# Antibody Fv designs against a Streptomyces actin-binding ADF family protein

Target sequence: MDVDEQCMVKADEVKAGKHRYLILKLNDRSTEIVVEKVGDSGDYDAFVADLPASECRWGVYGFDFQGRRLCLITWSPEEAYFKERMVQATCRNDLRRALWSITDEVQAIDYDEVSYEVVSQKVRRGR

Starting Fv, numbered sequentially along each chain: VH: QVQLVQSGAEVKKPGASVKVSCKASGYTFKSHEINWVRQAPGQGLEWMGWIDPYNGKTNYAQKVQGRVTMTADTSTSTAYMDLRSLRSDDTAVYYCARKSENMTRRRGVDSFVWGQGTTVTVSS VL: DIVMTQTPLSLSVTPGQPASISCKSSQSLLLLGLFDLLYWYLQKPGQPPQLLIYEASNRFSGVPDRFSGSGSGTDFTLKISRVEAEDVGIYYCMQLWVKPPTFGQGTKVEIK

Structure prediction before any mutation:
């Protein structure tokens, strides 16, 4: 799976504190991971609102706990098409390799699992 | 139990509008798309579009683009489909549907739970 | 959009005889060489569609074993080994490769 160069550029900008978060998606042909949106709001609920109920995404969110922690959030909702979820699952190694600045990973299948409380707790534990 | 209950049958004249409601129960309404599908008499099923109640995002089929508005009211767990500038070929049964809860992380069975349907008749 | 083409559009069957319905897609529905994202539905008179076959060949829970699906890629077949009176209705194939899902035209199955 190809990862568009802007994914790496924008992820580094989130790590550096220029942006708060990044939303990535598969392009329409499912051949490349691309940037969908860059977000600057410090309100975590703005990030959650950018995650569609029935489509797969990746989030890259910068948490400020004793330093900037860059969390890759794999959004794989239960109502997403089987094809999209399966293709997303095959992308993990390529995406991890491309986004070397990621410090934490979380997978979420519904809005409870992607809540600030759940995700921030996992990041603080270093997982 | 997931349940979708639609508003009753409508008779309309060409050029009018119709708004069909779809009341959802048995699940967290905000977290699941509502899809709209129609079926003209003696014809097959035709996808019209969907709405994501979480953020209000919609996607409409090209054939109805510009004439349809889909909305969702999370306080009443109700989705709406508003079709304007009605023509005689809009005569159909209109269904709301959402994907089944039978899906698991290991395996998805892509299916839909359907509303009972709403008959819309457009005639002079 | 992916175009789904069913043949025949109408089928009149003597009870107890077999029926066969063809579905062709405008592009391959085979994912990862493993999963055909093709689904068969039956719509009985006055009812919404009900799932019969998922992923080309798997019977959904409670579907009798006289129903079988086969095929891969672009060409798919639904077979009913012995048609019963309760099998009357309109049969649809549907793709879930990409949004929006699209349906075949439907095949009306009637008893002679």
């Amino acid at each position: 799976m190809d990862v568009d160069e802007q994914c790496m550029v924008k992820a580094d900008e989130v790590k550096a504190g220029k942006h708060r978060y990044l939303i990535l998606k598969l392009n329409d042909r499912s051949t490349e991971i691309v940037v969908e949106k860059v977000g600057d709001s410090g309100d975590y609920d703005a990030f959650v609102a950018d995650l569609p109920a029935s489509e797969c995404r990746w989030g890259v969110y910068g948490f400020d706990f004793q330093g900037r922690r860059l969390c890759l959030i794999t959004w794989s909702p239960e109502e997403a098409y089987f094809k999209e979820r399966m293709v997303q699952a095959t992308c993990r190694n390529d995406l991890r390799r491309a986004l070397w600045s990621i410090t934490d990973e979380v997978q979420a299948i519904d809005y409870d699992e992607v809540s600030y409380e759940v995700v921030s707790q996992k990041v603080r534990r270093g997982r | 139990q997931v349940q979708l209950v639609q508003s009753g049958a409508e008779v309309k004249k060409p050029g009018a509008s119709v708004k069909v409601s779809c009341k959802a129960s048995g699940y967290t309404f905000k977290s699941h798309e509502i899809n709209w599908v129609r079926q003209a008499p003696g014809q097959g099923l035709e996808w019209m579009g969907w709405i994501d109640p979480y953020n209000g995002k919609t996607n409409y089929a090209q054939k109805v683009q510009g004439r349809v508005t889909m909305t969702a009211d999370t306080s009443t767990s109700t989705a709406y489909m508003d079709l304007r500038s009605l023509r005689s070929d809009d005569t159909a049964v209109y269904y709301c549907a959402r994907k089944s809860e039978n899906m698991t992380r290991r395996r998805g069975v892509d299916s839909f739970v359907w509303g009972q349907g709403t008959t819309v008749t457009v005639s002079s | 959009d992916i175009v789904m083409t069913q043949t025949p559009l109408s089928l009149s069957v003597t009870p107890g005889q077999p029926a066969s319905i063809s579905c062709k897609s405008s592009q391959s529905l085979l994912l990862l060489g493993l999963f055909d994202l093709l689904y068969w539905y039956l719509q009985k008179p006055g009812q919404p569609p009900q799932l019969l076959i998922y992923e080309a060949s798997n019977r959904f829970s409670g579907v009798p074993d006289r129903f079988s699906g086969s095929g891969s890629g672009t060409d798919f077949t639904l077979k009913i080994s012995r048609v019963e009176a309760e099998d009357v209705g309109i049969y649809y194939c549907m793709q879930l490769w990409v949004k929006p899902p699209t349906f075949g035209q439907g095949t009306k199955v009637e008893i002679k």

Nothing was tested at the bench, and all structures and effects on binding are a model's predictions.

## Contacts around target Tyr111 and Glu79

Carrying VH Tyr54 to Gln and VL Leu37 to Tyr, the first mutant was predicted to bind worse than the starting design. VH Tyr54, in CDR-H2, had rested against target Val48, Ala49 and Tyr111, and VL Leu37, in CDR-L1, against target Lys83. The mutant could not be placed reliably on the target. Glutamine may have covered the nonpolar patch poorly, or tyrosine may have crowded Lys83.

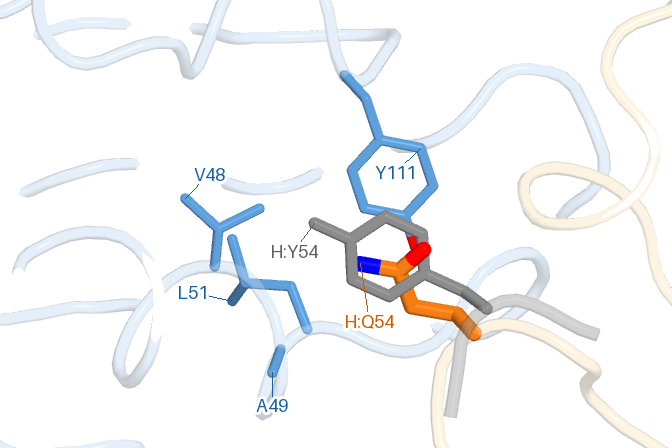
VH Tyr54 to Gln beside target Val48, Ala49, Leu51 and Tyr111, with the old side chain in gray, the new one in orange and target residues in blue. These views use one predicted model apiece and draw its polar contacts as dashes; the text follows the consensus of the predictions, so the two can differ.

With VH Arg98 to Glu and VH Asp110 to Thr, both in CDR-H3, predicted affinity went down. VH Arg98 had formed a salt bridge with target Glu79, and VH Asp110 a hydrogen bond to the backbone of target Phe82. No dependable pose emerged, but replacing a positive charge with a negative one beside Glu79 was a plausible cause.

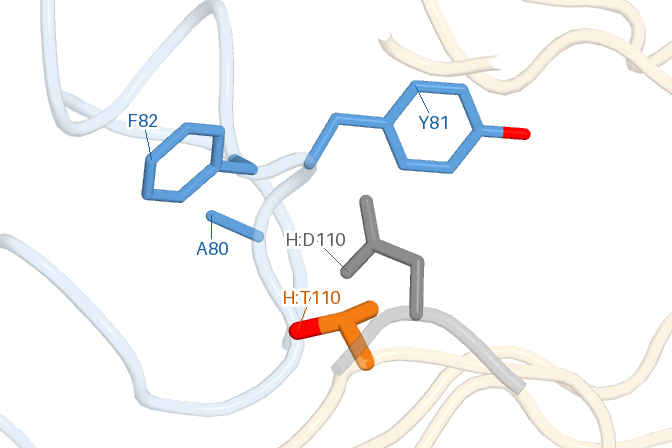
VH Asp110 to Thr, laid onto the earlier pose, with target Ala80, Tyr81 and Phe82.

Introducing VH Arg98 to His and VH Met103 to Arg gave looser modelled binding and an uncertain pose. Histidine is shorter than arginine and mostly neutral, so it probably could not maintain the salt bridge to target Glu79. VH Met103 had only grazed target Glu78, Phe82 and Arg85, where arginine would have faced both opposite and like charge. The unedited Fv remained the best design so far.

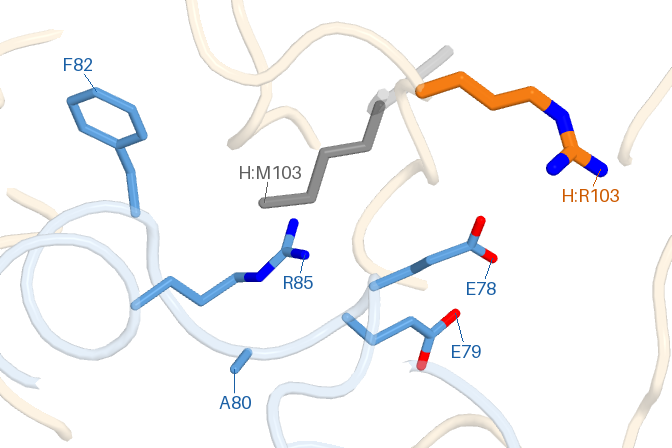
VH Met103 to Arg, laid onto the earlier pose, with target Glu78, Glu79, Phe82 and Arg85.

## VL loops along target Tyr81 to Met86

Carrying VL Phe35 to Leu, Leu37 to Tyr, Leu96 to Gly and Val98 to Tyr, the Fv was expected to bind worse than the best design so far. VL Phe35 had packed against target Phe82, VL Leu37 against Lys83 and VL Leu96 against Tyr81, which VL Val98 only brushed. The new contacts could not be established. Losing an aromatic ring and a leucine side chain may have left the target's rings poorly covered, though no single edit could be blamed.

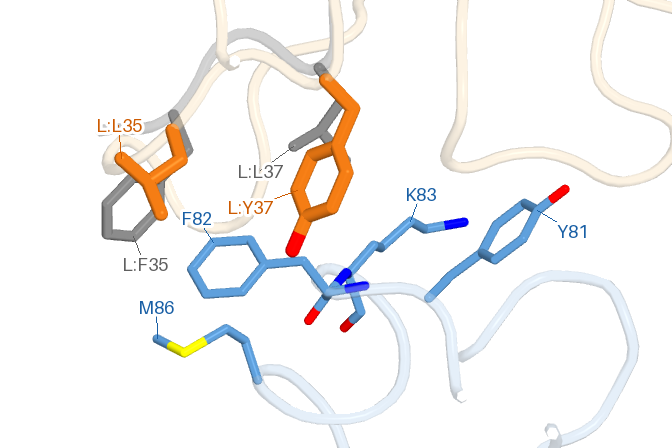
VL Phe35 to Leu and VL Leu37 to Tyr, laid onto the earlier pose, with target Tyr81, Phe82, Lys83 and Met86.

For VH Trp50 to Leu with VL Phe35 to Gly, computed affinity fell. VH Trp50 had made only marginal contact with target Glu55, whereas glycine at VL position 35 removed the whole side chain that had met target Phe82. The pose was unresolved, and lost packing or altered loop support could each have contributed.

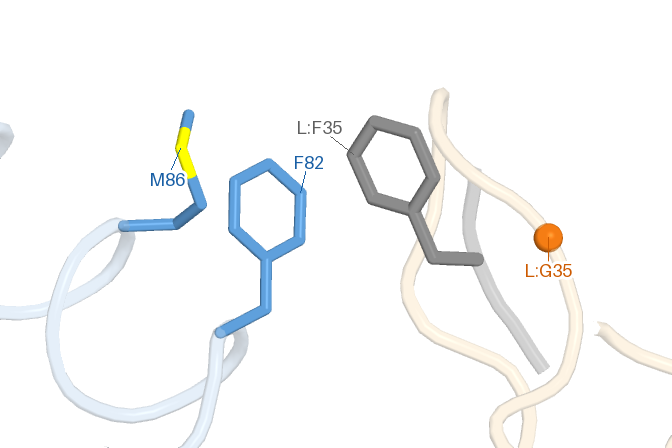
VL Phe35 to Gly with target Phe82 and Met86.

Introducing VL Leu31 to Met alone loosened predicted binding. The leucine had lain against target Lys83 and Met86, and the methionine mutant found no trustworthy position. Since both residues are nonpolar, shape may have mattered, with a flexible, unbranched chain fitting this surface less well.

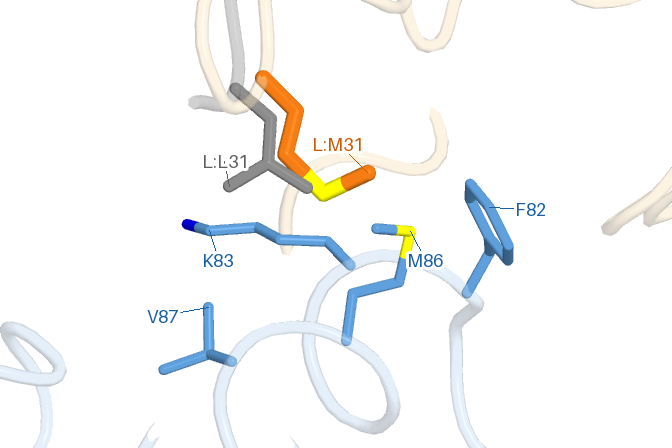
VL Leu31 to Met with target Phe82, Lys83, Met86 and Val87.

## VH loops along target Val48 to Ser54

Carrying VH Tyr54 to Arg and VL Val98 to Glu, the mutant was predicted to bind better than the best design so far. VH Arg54 kept the packing on target Tyr111 but not on Val48 or Ala49, and VL Glu98, like the valine, scarcely reached target Tyr81. VH Asp52 also lost its hydrogen bond to the backbone of target Ala53. Arginine can stack on an aromatic ring and might suit an acidic surface, but the contacts did not explain the gain. Both edits were carried forward.

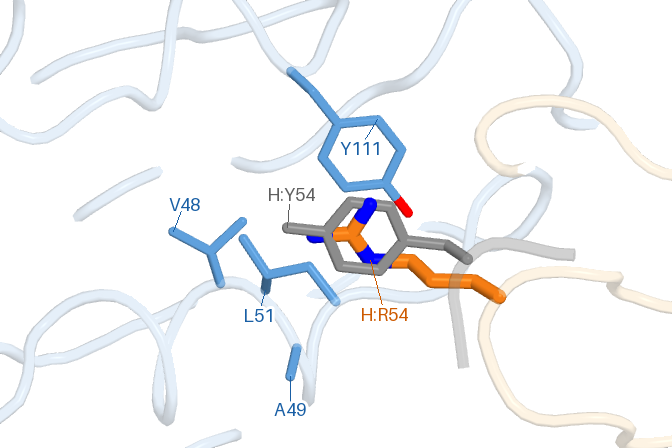
VH Tyr54 to Arg with target Val48, Ala49, Leu51 and Tyr111.

With VH Asp52 to Gly alone, predicted affinity dropped sharply. The aspartate was by then only just touching target Ala53, so direct contact hardly accounted for the effect. The mutant had no reliable pose, and glycine may have loosened a CDR-H2 conformation that aspartate supported.

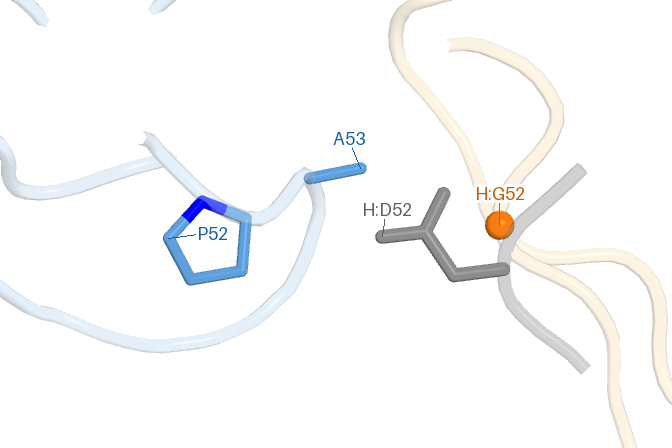
VH Asp52 to Gly with target Pro52 and Ala53.

Introducing VH Glu33 to Asp and VH Gly108 to Met gave much looser computed binding. VH Glu33, in CDR-H1, had packed against and hydrogen-bonded to target Ser54, with a backbone hydrogen bond to target Glu79. VH Gly108 had no consistent contact. The mutant's placement was uncertain: aspartate may have held its negative charge in a poorer position, or methionine may have distorted CDR-H3.

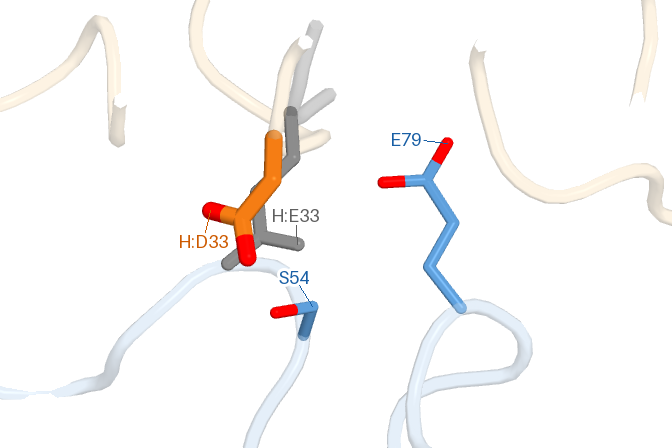
VH Glu33 to Asp, laid onto the earlier pose, with target Ser54 and Glu79.

## Packing on target Tyr81 and Phe82

Carrying VH Glu101 to Gly together with VL Leu31 to Glu, Phe35 to Met and Leu96 to Arg, the Fv was predicted to bind far worse than the best design so far. VH Glu101 had lain against the like-charged target Glu78. VL Leu31 had contacted target Phe82, Lys83 and Met86, VL Phe35 had met Phe82 and Met86, and VL Leu96 had met Tyr81. No convincing complex was obtained. Placing charges on this largely nonpolar surface probably outweighed any relief of repulsion.

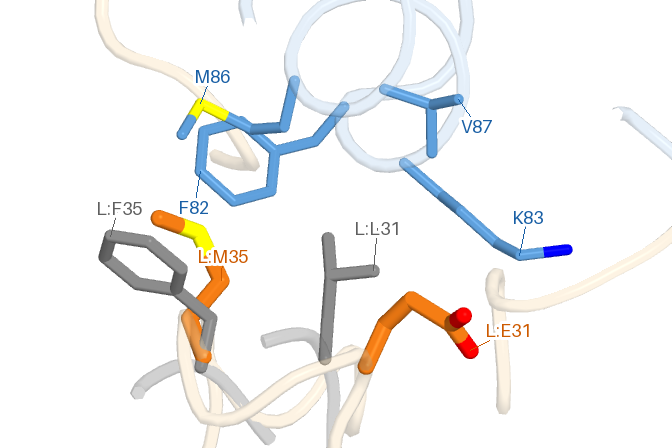
VL Leu31 to Glu and VL Phe35 to Met, laid onto the earlier pose, with target Phe82, Lys83, Met86 and Val87.

For VH His32 to Lys and Gly108 to Met, combined with VL Phe35 to Val and Lys99 to Tyr, modelled affinity fell steeply. VH His32 had packed against and hydrogen-bonded to target Glu79, VL Phe35 had covered target Phe82 and Met86, and VL Lys99 had lain on target Tyr81. VH Gly108 had lacked a steady partner. With the pose undetermined and several contacts altered at once, the cause could not be isolated.

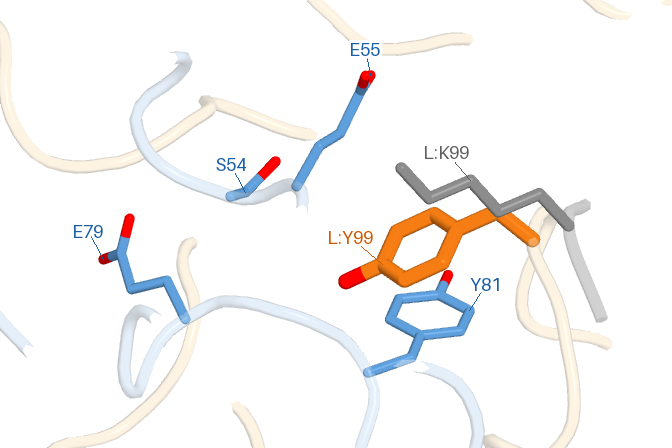
VL Lys99 to Tyr, laid onto the earlier pose, with target Ser54, Glu55, Glu79 and Tyr81.

Introducing VL Leu96 to Met alone tightened predicted binding, and the edit was kept. This CDR-L3 residue packed on target Tyr81 both before and after. Methionine may have followed the ring more closely while retaining the nonpolar surface that glycine and arginine would have reduced.

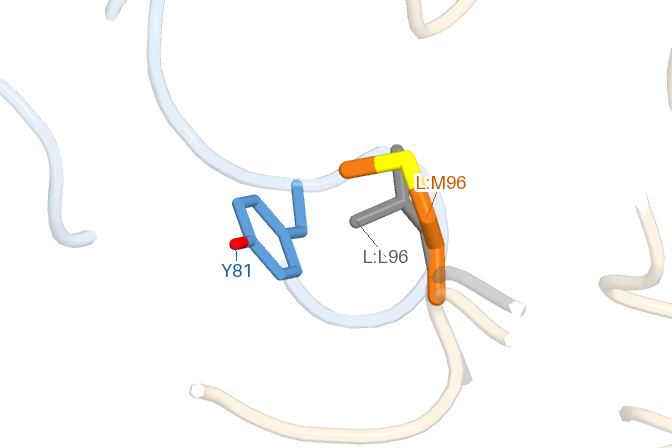
VL Leu96 to Met with target Tyr81.

## VH contacts with target Ala49, Ser54 and Glu79

Carrying VH Ser31 to Asn, Asn55 to Gln, Glu101 to Asp and Asp110 to Glu, the mutant was predicted to bind better than the best design so far, which it replaced. VH Asn55 had by then no stable contact, whereas the longer glutamine hydrogen-bonded to the backbone of target Ala49 and packed on Pro52. VH Asn31 stayed against target Tyr111, and VH Asp101 stayed near the like charge of Glu78. VH Glu110 gave up the aspartate's hydrogen bond and packing, merely brushing target Phe82.

Elsewhere, VH Asp52 regained its bond to the backbone of target Ala53, and VH Lys57 formed a salt bridge with target Glu55. VH Lys99 lost its packing on target Tyr81, VH Arg107 its packing on Phe82, and VL Lys99 a hydrogen bond to Ser54. Better CDR-H2 anchoring may have outweighed these losses, although no edit was tested separately.

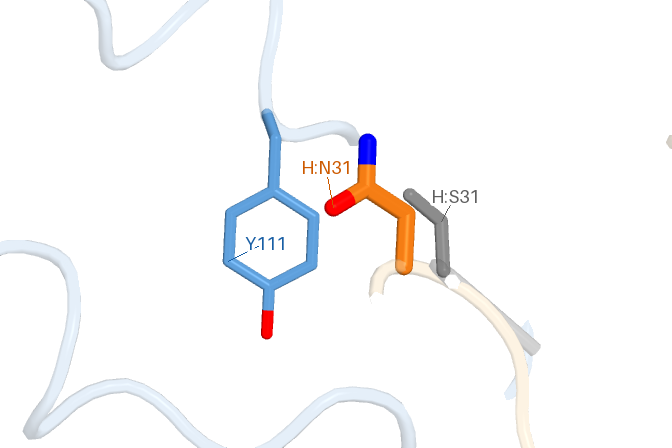
VH Ser31 to Asn with target Tyr111.

With VH Glu33 to Thr and VL Leu31 to Tyr, predicted affinity rose, and both edits were retained. VH Thr33 no longer packed on target Ser54, but kept the hydrogen bond to it and the backbone bond to target Glu79, and added a further hydrogen bond to Glu79. A neutral hydroxyl can donate to a carboxylate that glutamate would repel. VL Tyr31 packed on target Lys83 and Met86, as leucine had.

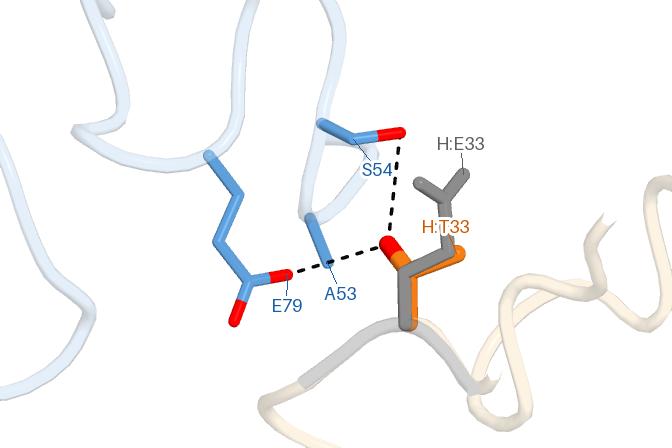
VH Glu33 to Thr with target Ala53, Ser54 and Glu79.

Introducing VH Thr33 to Glu alone gave far looser predicted binding. The bonds to target Ser54 and Glu79 disappeared, and the restored glutamate made no lasting contact, although it had done so in earlier designs. This reversal supported threonine in this background, probably because a short, uncharged donor suited the acidic surroundings. It left the contribution of VL Tyr31 unknown.

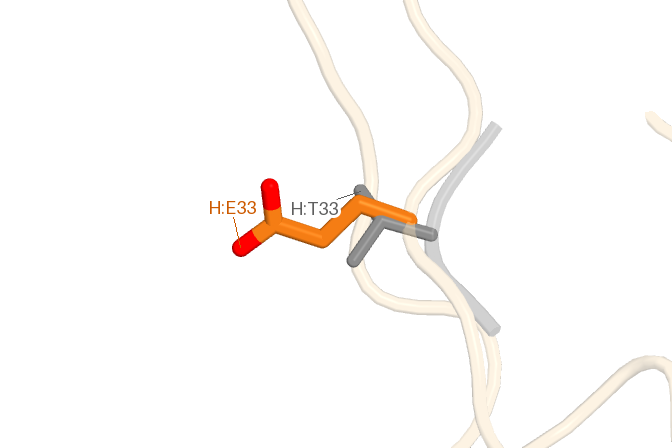
VH Thr33 to Glu, with the preceding binder laid onto the new pose and no target residue near enough to draw.

## The whole interface

The best design overall was the mutant that gained VH Thr33 and VL Tyr31. It also carried VH Asn31, Arg54, Gln55, Asp101 and Glu110, and VL Met96 and Glu98. It was predicted to bind far better than the starting Fv, with a confidently modelled interface.

Final Fv: VH: QVQLVQSGAEVKKPGASVKVSCKASGYTFKNHTINWVRQAPGQGLEWMGWIDPRQGKTNYAQKVQGRVTMTADTSTSTAYMDLRSLRSDDTAVYYCARKSDNMTRRRGVESFVWGQGTTVTVSS VL: DIVMTQTPLSLSVTPGQPASISCKSSQSLLYLGLFDLLYWYLQKPGQPPQLLIYEASNRFSGVPDRFSGSGSGTDFTLKISRVEAEDVGIYYCMQMWEKPPTFGQGTKVEIK

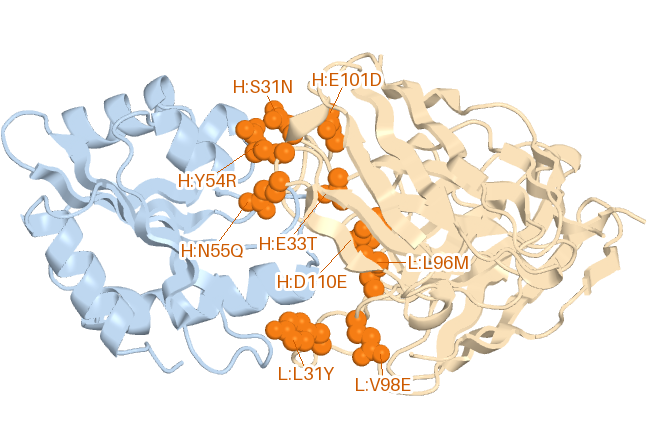
The final complex, with the target in pale blue, the binder in pale orange and side chains that differ from the start as orange spheres.

The predictions favored neutral hydrogen-bonding residues at target Ser54 and Glu79, supplied by VH Thr33 and, for Glu79, VH His32. Along target Ala49 to Ala53, they favored polar side chains able to reach the backbone, namely VH Gln55 and Asp52. VH Lys57 paired with target Glu55, while VH Arg54 and Asn31 covered Tyr111. On target Tyr81 to Met86, the preference was for substantial nonpolar or aromatic side chains: VL Met96 on Tyr81, VL Phe35 and Leu37 on Phe82, and VL Tyr31 and Trp97 on Lys83, with VL Tyr31 also reaching Met86.

The clearest predicted liabilities were glycine at VH position 52, a return to glutamate at VH position 33 and methionine at VL position 31. Combined edits argued more tentatively against replacing VH Arg98 or VL Phe35, putting tyrosine at VL position 37 or methionine at VH position 108, and introducing charges at VL positions 31 and 96.